Reading the interface of a nanobody designed against TEU_07805

The starting design is a nanobody (VHH) modelled against the UPF0235 protein TEU_07805. Its framework and all three CDRs gather around a target loop that presents a tryptophan and an arginine. All structures and changes in binding here come from prediction, not measurement.

Target: MGAKFLKDTKDGALLLIYVQPKAKKNGIEGVDEWRGRLKVRIQAPPVEGKANREVVKFFSKMLGADVEIVGGETSREKTLLIRGLSAEEVRKKLGL

Starting design: QVQLVETGGGSVQAGDSLTLSCAASERLSRFEAIGWYRQVPGKEREPVAALETDDGSTNYADSVEGRFTISRDNAKNTMYLRMSSLKPEDTAVYYCAAERTGPDGSTYIYWGQGTQVTVSS

Computed backbone of the complex, before any changes:
Amino acid sequence: MGAKFLKDTKDGALLLIYVQPKAKKNGIEGVDEWRGRLKVRIQAPPVEGKANREVVKFFSKMLGADVEIVGGETSREKTLLIRGLSAEEVRKKLGL
Amino acid sequence: QVQLVETGGGSVQAGDSLTLSCAASERLSRFEAIGWYRQVPGKEREPVAALETDDGSTNYADSVEGRFTISRDNAKNTMYLRMSSLKPEDTAVYYCAAERTGPDGSTYIYWGQGTQVTVSS
């Protein structure tokens, strides 16, 4: 039942995340069912531009796809567009 | 010391509405998320509703979507759960909850004492 944080779209998949900055290393913490988001630790200071760039870098490398923040640029709750992959492909690549 | 105090629980009949309140000892903006869990005896505490304090976005458990509404009044440091179209399976102890990220990145969840909601057929 992790479908709430992953959705298919015409251009790929939407991935709903919750970002915790100031981590010692980047990583997926797990599914936050209360929020309906994937909880992610990000190695960046809590300066919005830096955290956003690190988020995009982390997921682009992990998924082998173009990643764009399409919602929540100034928020810990972010929506990512993963271009060219389905929600199921993203789920498999995240090991979920 | 964060304190969360629930009120508004009680016994109602199926189809009724009930609104729970939770007063916090701090401004709600001091938490990243606020919301509600519930627990049926013998089962694990389960999420019900969450509200992100920065932008007001919400999430609901599938079993309550469309029937329950979380809201807040920042001036009163109070969150609410309006429960409509109640069913016997909504019978549980309801806990308000608030999440804060600590200085070391750790997540802390603060809990209220719980309030009983009982829904009869």
């Amino acid at each position: 039942m992790g479908a709430k944080f992953l959705k298919d779209t015409k251009d790929g998949a939407l991935l709903l995340i919750y970002v915790q900055p100031k981590a010692k290393k980047n990583g997926i913490e797990g599914v936050d069912e209360w929020r309906g988001r994937l909880k992610v630790r990000i190695q960046a200071p809590p300066v919005e531009g830096k955290a956003n760039r690190e988020v995009v870098k982390f997921f682009s490398k992990m998924l082998g796809a173009d990643v764009e923040i399409v919602g929540g640029e100034t928020s810990r709750e972010k929506t990512l567009l993963i271009r060219g992959l389905s929600a199921e492909e993203v789920r498999k690549k995240l090991g979920l | 010391q964060v304190q969360l105090v629930e009120t508004g629980g009680g016994s109602v009949q199926a189809g009724d509405s009930l609104t729970l309140s939770c007063a916090a000892s701090e401004r709600l903006s001091r938490f990243e998320a606020i919301g509600w869990y519930r627990q049926v005896p013998g089962k694990e505490r389960e999420p019900v509703a969450a509200l992100e304090t920065d932008d007001g976005s919400t999430n609901y458990a599938d079993s309550v979507e469309g029937r329950f509404t979380i809201s807040r009044d920042n001036a009163k440091n109070t969150m609410y759960l309006r429960m409509s179209s109640l069913k016997p399976e909504d019978t549980a102890v309801y806990y308000c909850a608030a999440e804060r990220t600590g200085p070391d990145g750790s997540t802390y969840i603060y809990w209220g004492q719980g309030t009983q909601v009982t829904v009869s057929s």

Numbering runs sequentially along each chain rather than by an antibody scheme, and residues belong to the binder unless marked as the target's. Ala33, Tyr37, Pro47, Ala50 and Ala97 surround target Trp34, while Glu52 and Glu99 pair with target Arg35. Each mutant is built on and compared with the working design, the best so far.

Problem: Ala97 in CDR3 lies against target Trp34. What does p.Ala97Met do?

Solution: The mutant ranks far lower, and no reliable pose emerges. Methionine probably fills space that the tryptophan ring needs.

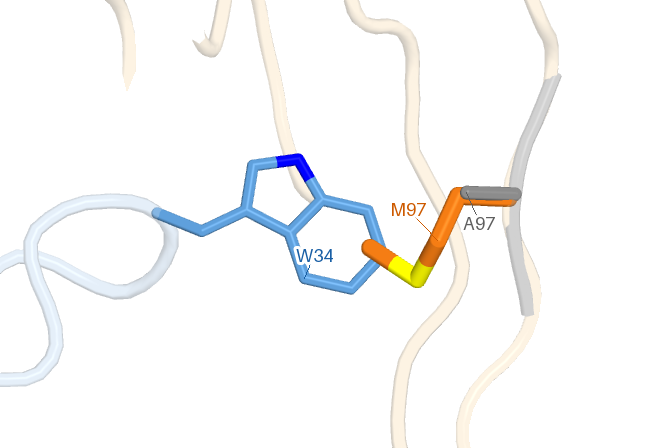
The p.Ala97Met site beside target Trp34, with the old side chain gray, the new one orange and the target blue. Dashes in these pictures mark polar contacts in a single prediction; some don't hold up in repeat predictions, and the text doesn't count them.

Problem: In CDR2, Ala50 touches target Trp34, and Asp55 sits near the like charge of target Glu77. How does p.Ala50Arg + p.Asp55Ser fare?

Solution: It underperforms badly in silico, with no trustworthy placement. A long, charged arginine plausibly crowds the tryptophan, though this pair alone cannot assign blame.

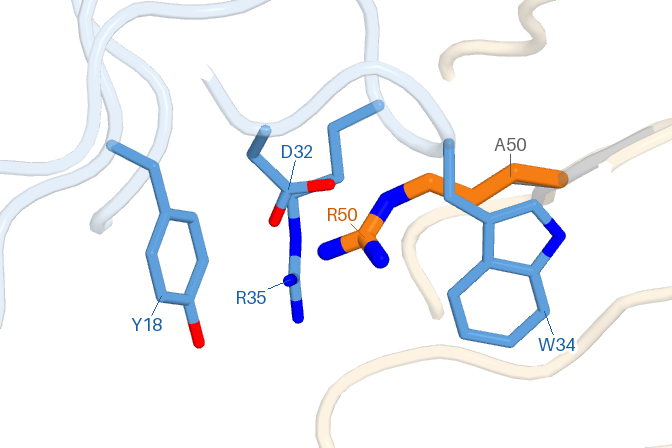
The p.Ala50Arg site with target Tyr18, Asp32, Trp34 and Arg35.

Problem: In CDR3, Glu99 forms salt bridges with target Arg35 and Lys39, close to target Asp32. The Gly105 backbone hydrogen-bonds to target Arg41. What follows from p.Glu99Leu + p.Gly105Glu?

Solution: The predicted effect is strongly negative, and the pose becomes uncertain. Leucine cannot form salt bridges, a likely cost, but replacing the flexible glycine may also matter.

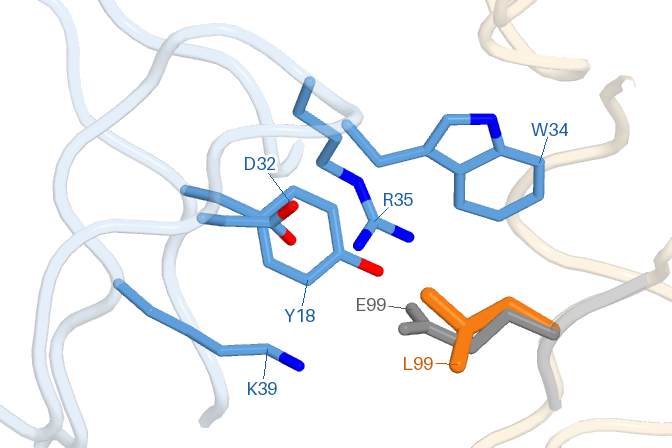
The p.Glu99Leu site with target Asp32, Trp34, Arg35 and Lys39.

Problem: Asn59 in CDR2 hydrogen-bonds to the backbone of target Glu33 and Trp34 and rests against target Arg35. Thr101 in CDR3 hydrogen-bonds to target Arg76. What about p.Asn59Gly + p.Thr101Leu?

Solution: Computed binding goes down sharply, leaving no dependable pose. Both mutations remove hydrogen-bonding side chains, so either could be responsible.

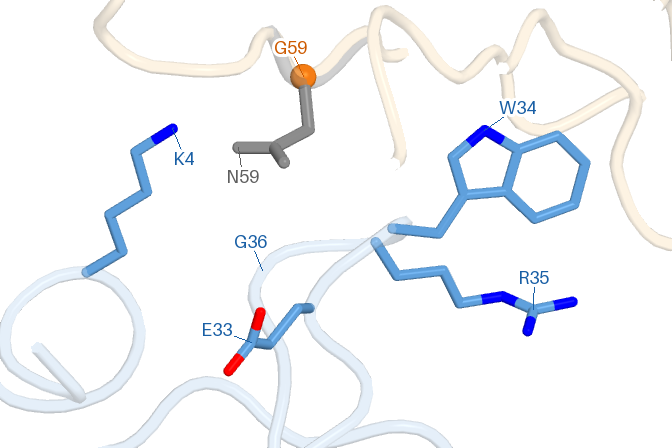
The p.Asn59Gly site with target Lys4, Glu33, Trp34 and Arg35.

Problem: Ala33 in CDR1 borders target Trp34, and Glu99 pairs with target Arg35 and Lys39. How does p.Ala33Glu + p.Glu99Asn rank?

Solution: It ranks much lower and cannot be placed with confidence. The pair may suffer both from putting a charge against the tryptophan and from removing one beside the arginine.

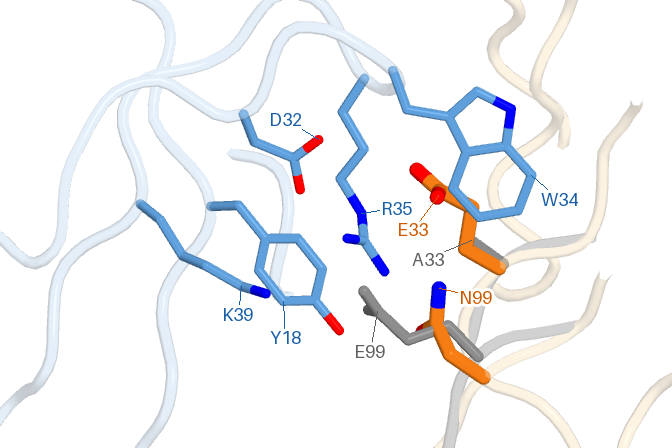
The p.Ala33Glu + p.Glu99Asn sites with target Trp34, Arg35 and Lys39.

Problem: Asp55 lies near target Glu77. What does p.Asp55Ser do by itself?

Solution: It outperforms in silico and becomes the working design. Ser55 makes no lasting contact, so relief of charge repulsion is the likely reason. Elsewhere, Glu32 gains bonds to target Tyr18 and Arg76, Glu52 pairs with target Arg37, and Glu99 loses target Lys39. This result points to Arg50 as the liability in the earlier pair.

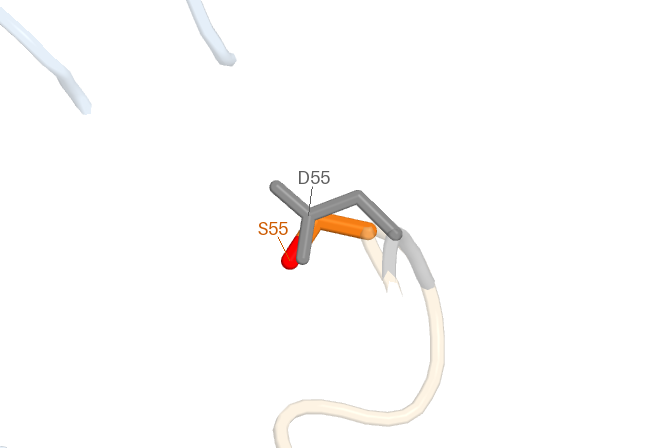
The p.Asp55Ser site, with no target residue near enough to draw.

Problem: Glu99 now touches target Trp34 and pairs with target Arg35, while Thr107 in CDR3 grazes target Gln20. What is the effect of p.Glu99Leu + p.Thr107Gln?

Solution: The change is computed to be highly unfavorable, with no credible pose. Losing the acid at 99 again accompanies a steep fall, which suggests its charge matters, though Gln107 may contribute.

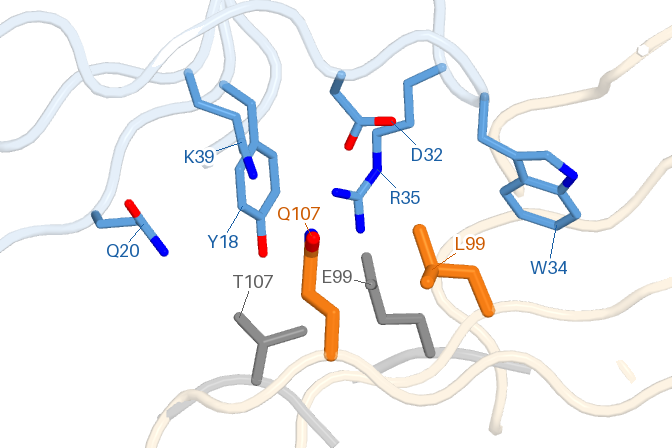
The p.Glu99Leu + p.Thr107Gln sites with target Gln20, Trp34, Arg35 and Lys39.

Problem: The backbone of Pro103 in CDR3 hydrogen-bonds to target Lys22. How does p.Pro103Ser compare?

Solution: The predicted effect is neutral, and the mutation is not kept. Ser103 makes the same bond, as a backbone contact allows, although Glu32 loses its bond to target Tyr18.

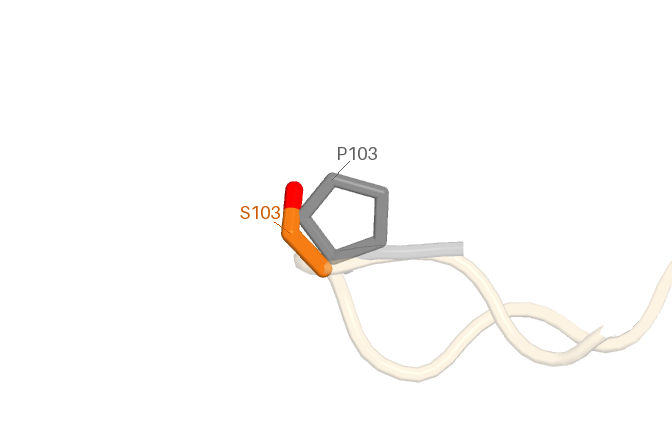
The p.Pro103Ser site, with no target residue near enough to draw.

Problem: Glu52 in CDR2 pairs with target Arg37 but also presses against the like-charged target Glu77. What happens with p.Glu52Tyr?

Solution: Computed binding goes down steeply, and the model settles on no clear pose. A broad, rigid ring may not fit between these target side chains.

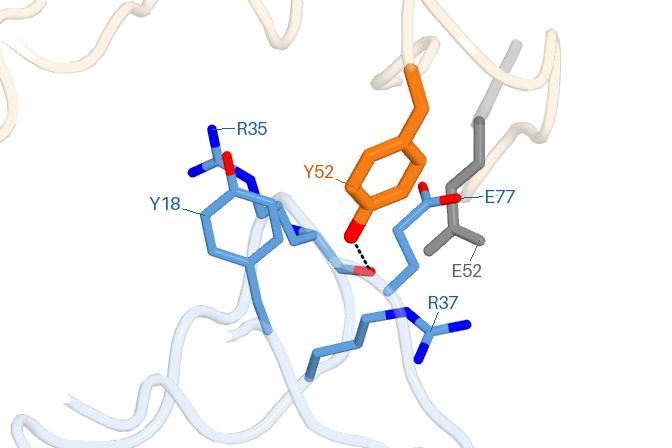
The p.Glu52Tyr site with target Tyr18, Arg35, Arg37 and Glu77.

Problem: Glu32 in CDR1 hydrogen-bonds to target Tyr18 and forms a salt bridge with target Arg76. How does p.Glu32Trp fare?

Solution: It underperforms by a wide margin, without a reliable pose. Tryptophan probably costs the charge pairing while adding bulk to a polar patch.

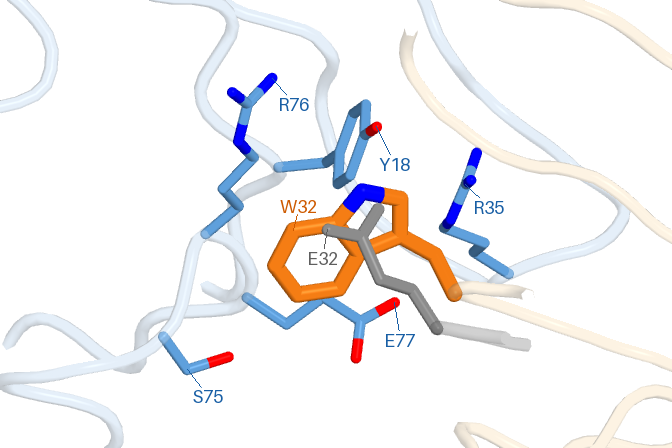
The p.Glu32Trp site with target Tyr18, Arg35, Arg76 and Glu77.

Problem: Glu52 sits between target Arg37 and Glu77, and Thr107 only brushes target Gln20. What does p.Glu52Met + p.Thr107Ser do?

Solution: The predicted effect is positive, and both mutations enter the working design. Met52 lies against target Arg35 and Glu77, Ser107 hydrogen-bonds to target Gln20, and Glu99 regains target Lys39, while Glu32 loses target Tyr18. Flexible, neutral methionine may remove repulsion and fit where tyrosine could not, but the credit cannot be divided.

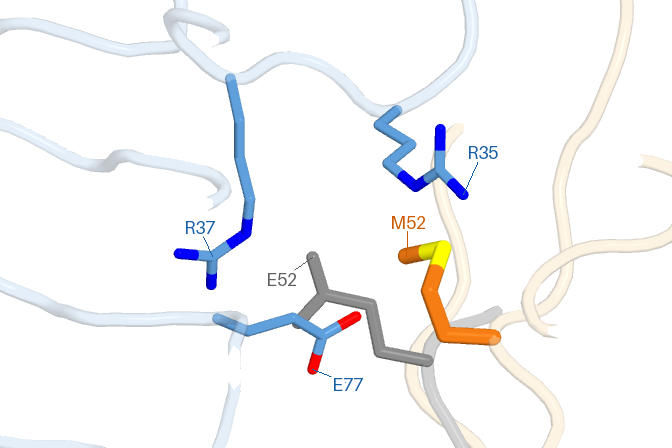
The p.Glu52Met site with target Arg35, Arg37 and Glu77.

Problem: Arg30 in CDR1 has no stable target contact, and Gly105 skims target Gln20. What comes of p.Arg30Ser + p.Gly105Tyr?

Solution: The mutant ranks about level and is set aside. Ser30 stays clear of the target, Tyr105 leans on target Lys22, and Glu32 recovers target Tyr18. Position 105 apparently has room for a large side chain.

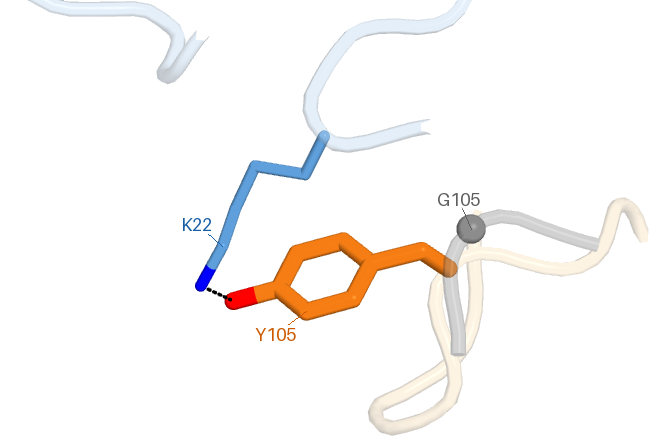
The p.Gly105Tyr site with target Lys22.

Problem: Neither Asp54 in CDR2 nor Ile109 in CDR3 holds a steady target contact. How does p.Asp54Gly + p.Ile109Met compare?

Solution: Computed binding is essentially unchanged, so the working design stands. Gly54 makes no lasting contact, while Met109 reaches target Trp34. The contacts do not explain why this brings no gain.

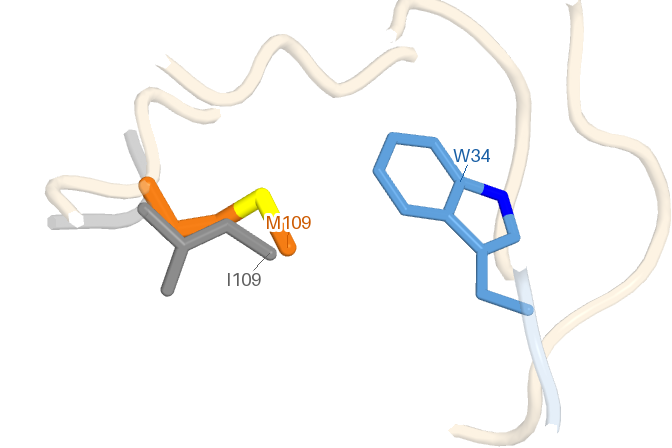
The p.Ile109Met site with target Trp34.

Problem: Glu32 now lightly touches target Tyr18 and Arg35, and Ala50 lies against target Trp34. What about p.Glu32Asp + p.Ala50Thr?

Solution: This mutant ranks lower. Asp32 makes only glancing contacts, while Thr50 keeps the packing and adds hydrogen bonds to target Trp34. The shorter acid may reach its partners poorly, or threonine may crowd the ring despite its new bonds.

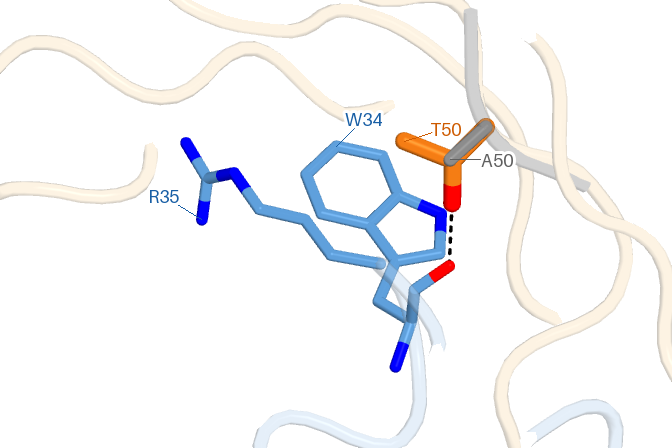
The p.Ala50Thr site with target Trp34 and Arg35.

Problem: Asn59 hydrogen-bonds to target Lys4 and the backbone of target Glu33 and Trp34. Thr101 grazes target Tyr18 and Arg76. What is the effect of p.Asn59Leu + p.Thr101Arg?

Solution: The pair is computed to be unfavorable. Leu59 keeps only its packing against target Arg35. Arg101 reaches target Gln20 and Pro21 but approaches the like charge of target Arg76. The binder shifts, and Trp36 and Ala49 lose their backbone bonds to target Trp34, which probably outweighs the new CDR3 contacts.

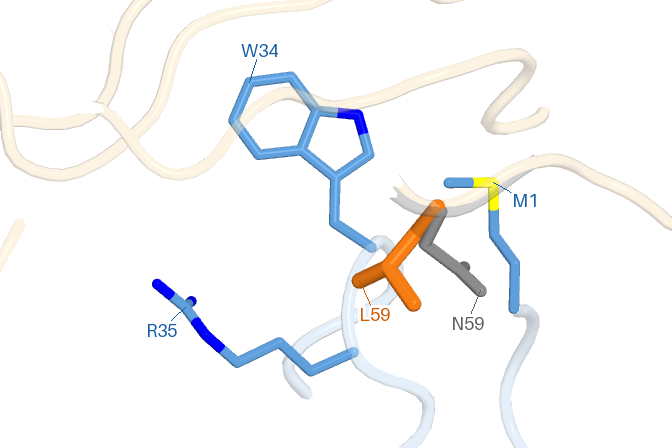
The p.Asn59Leu site with target Met1, Trp34 and Arg35.

Problem: Asn59 bonds to target Lys4 and the target loop's backbone, and Gly105 just reaches target Gln20. How does p.Asn59Asp + p.Gly105Ile fare?

Solution: The predicted effect is severely negative, and no convincing pose remains. Aspartate lacks the amide that lets asparagine donate hydrogen bonds, a plausible cause, though branched isoleucine could also strain CDR3.

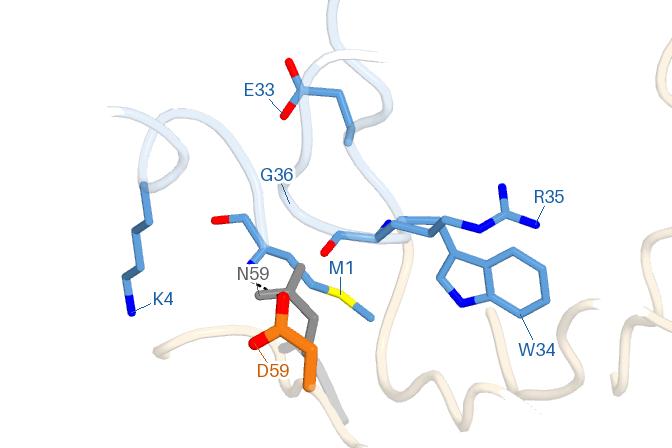
The p.Asn59Asp site with target Lys4, Glu33, Trp34 and Arg35.

Problem: Glu99 pairs with target Arg35 and Lys39 near target Asp32, and Gly105 brushes target Gln20. What does p.Glu99Asp + p.Gly105Leu do?

Solution: Computed binding goes up, making this the working design. Asp99 gives up target Lys39 but keeps Arg35 and touches Trp34, while Leu105 rests on target Lys22. Glu32 gains bonds to target Tyr18 and Arg35, and Thr101 to target Gln20. Keeping the charge while adding nonpolar contact may explain the gain, though neither mutation is tested alone.

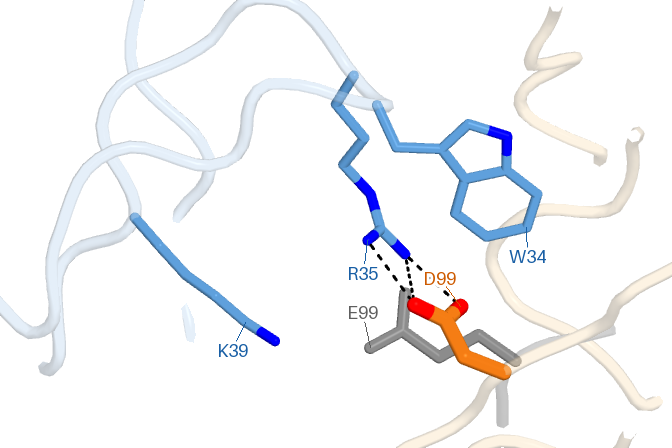
The p.Glu99Asp site with target Trp34, Arg35 and Lys39.

Problem: Glu32 bonds to target Tyr18, Arg35 and Arg76, and Met52 lies against target Arg35 and Glu77. How does p.Glu32Tyr + p.Met52Ser rank?

Solution: It ranks far lower. Tyr32 merely rests on target Arg76, Ser52 hydrogen-bonds to target Glu77, and Asn59, Thr101 and Ser107 each lose a hydrogen bond. The new contacts probably cannot replace the salt bridges and methionine packing.

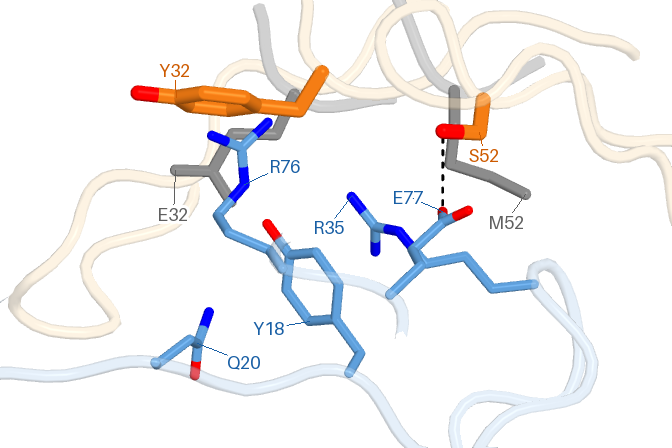
The p.Glu32Tyr + p.Met52Ser sites with target Tyr18, Arg35, Arg76 and Glu77.

The best design overall carries p.Glu52Met + p.Asp55Ser + p.Glu99Asp + p.Gly105Leu + p.Thr107Ser. It ranks far higher than the start, with a confidently predicted interface in which Ser55 now hydrogen-bonds to target Glu77 and Ser107 to target Lys39.

Final design: QVQLVETGGGSVQAGDSLTLSCAASERLSRFEAIGWYRQVPGKEREPVAALMTDSGSTNYADSVEGRFTISRDNAKNTMYLRMSSLKPEDTAVYYCAADRTGPDLSSYIYWGQGTQVTVSS

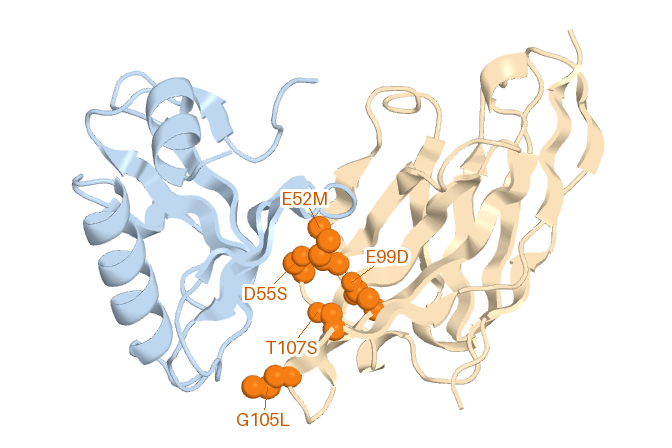
The final complex, with the target pale blue, the binder pale orange and the changed side chains as orange spheres.

The predictions favor a snug pocket for target Trp34, with small alanines at 33, 50 and 97 alongside Tyr37 and Pro47. They favor glutamate at 32 and an acid at 99 to meet target Arg35, with Glu32 also reaching target Arg76, and asparagine at 59 to bond with the target backbone. Near target Glu77 they prefer neutral residues, flexible methionine at 52 and serine at 55. Leu105 and Ser107 suit the CDR3 edge, although they, like much here, are judged only in pairs. The changes to avoid are bulk or charge in the tryptophan pocket, aromatic rings at 32 or 52, an acid at 55, and loss of the charge at 99 or the amide at 59.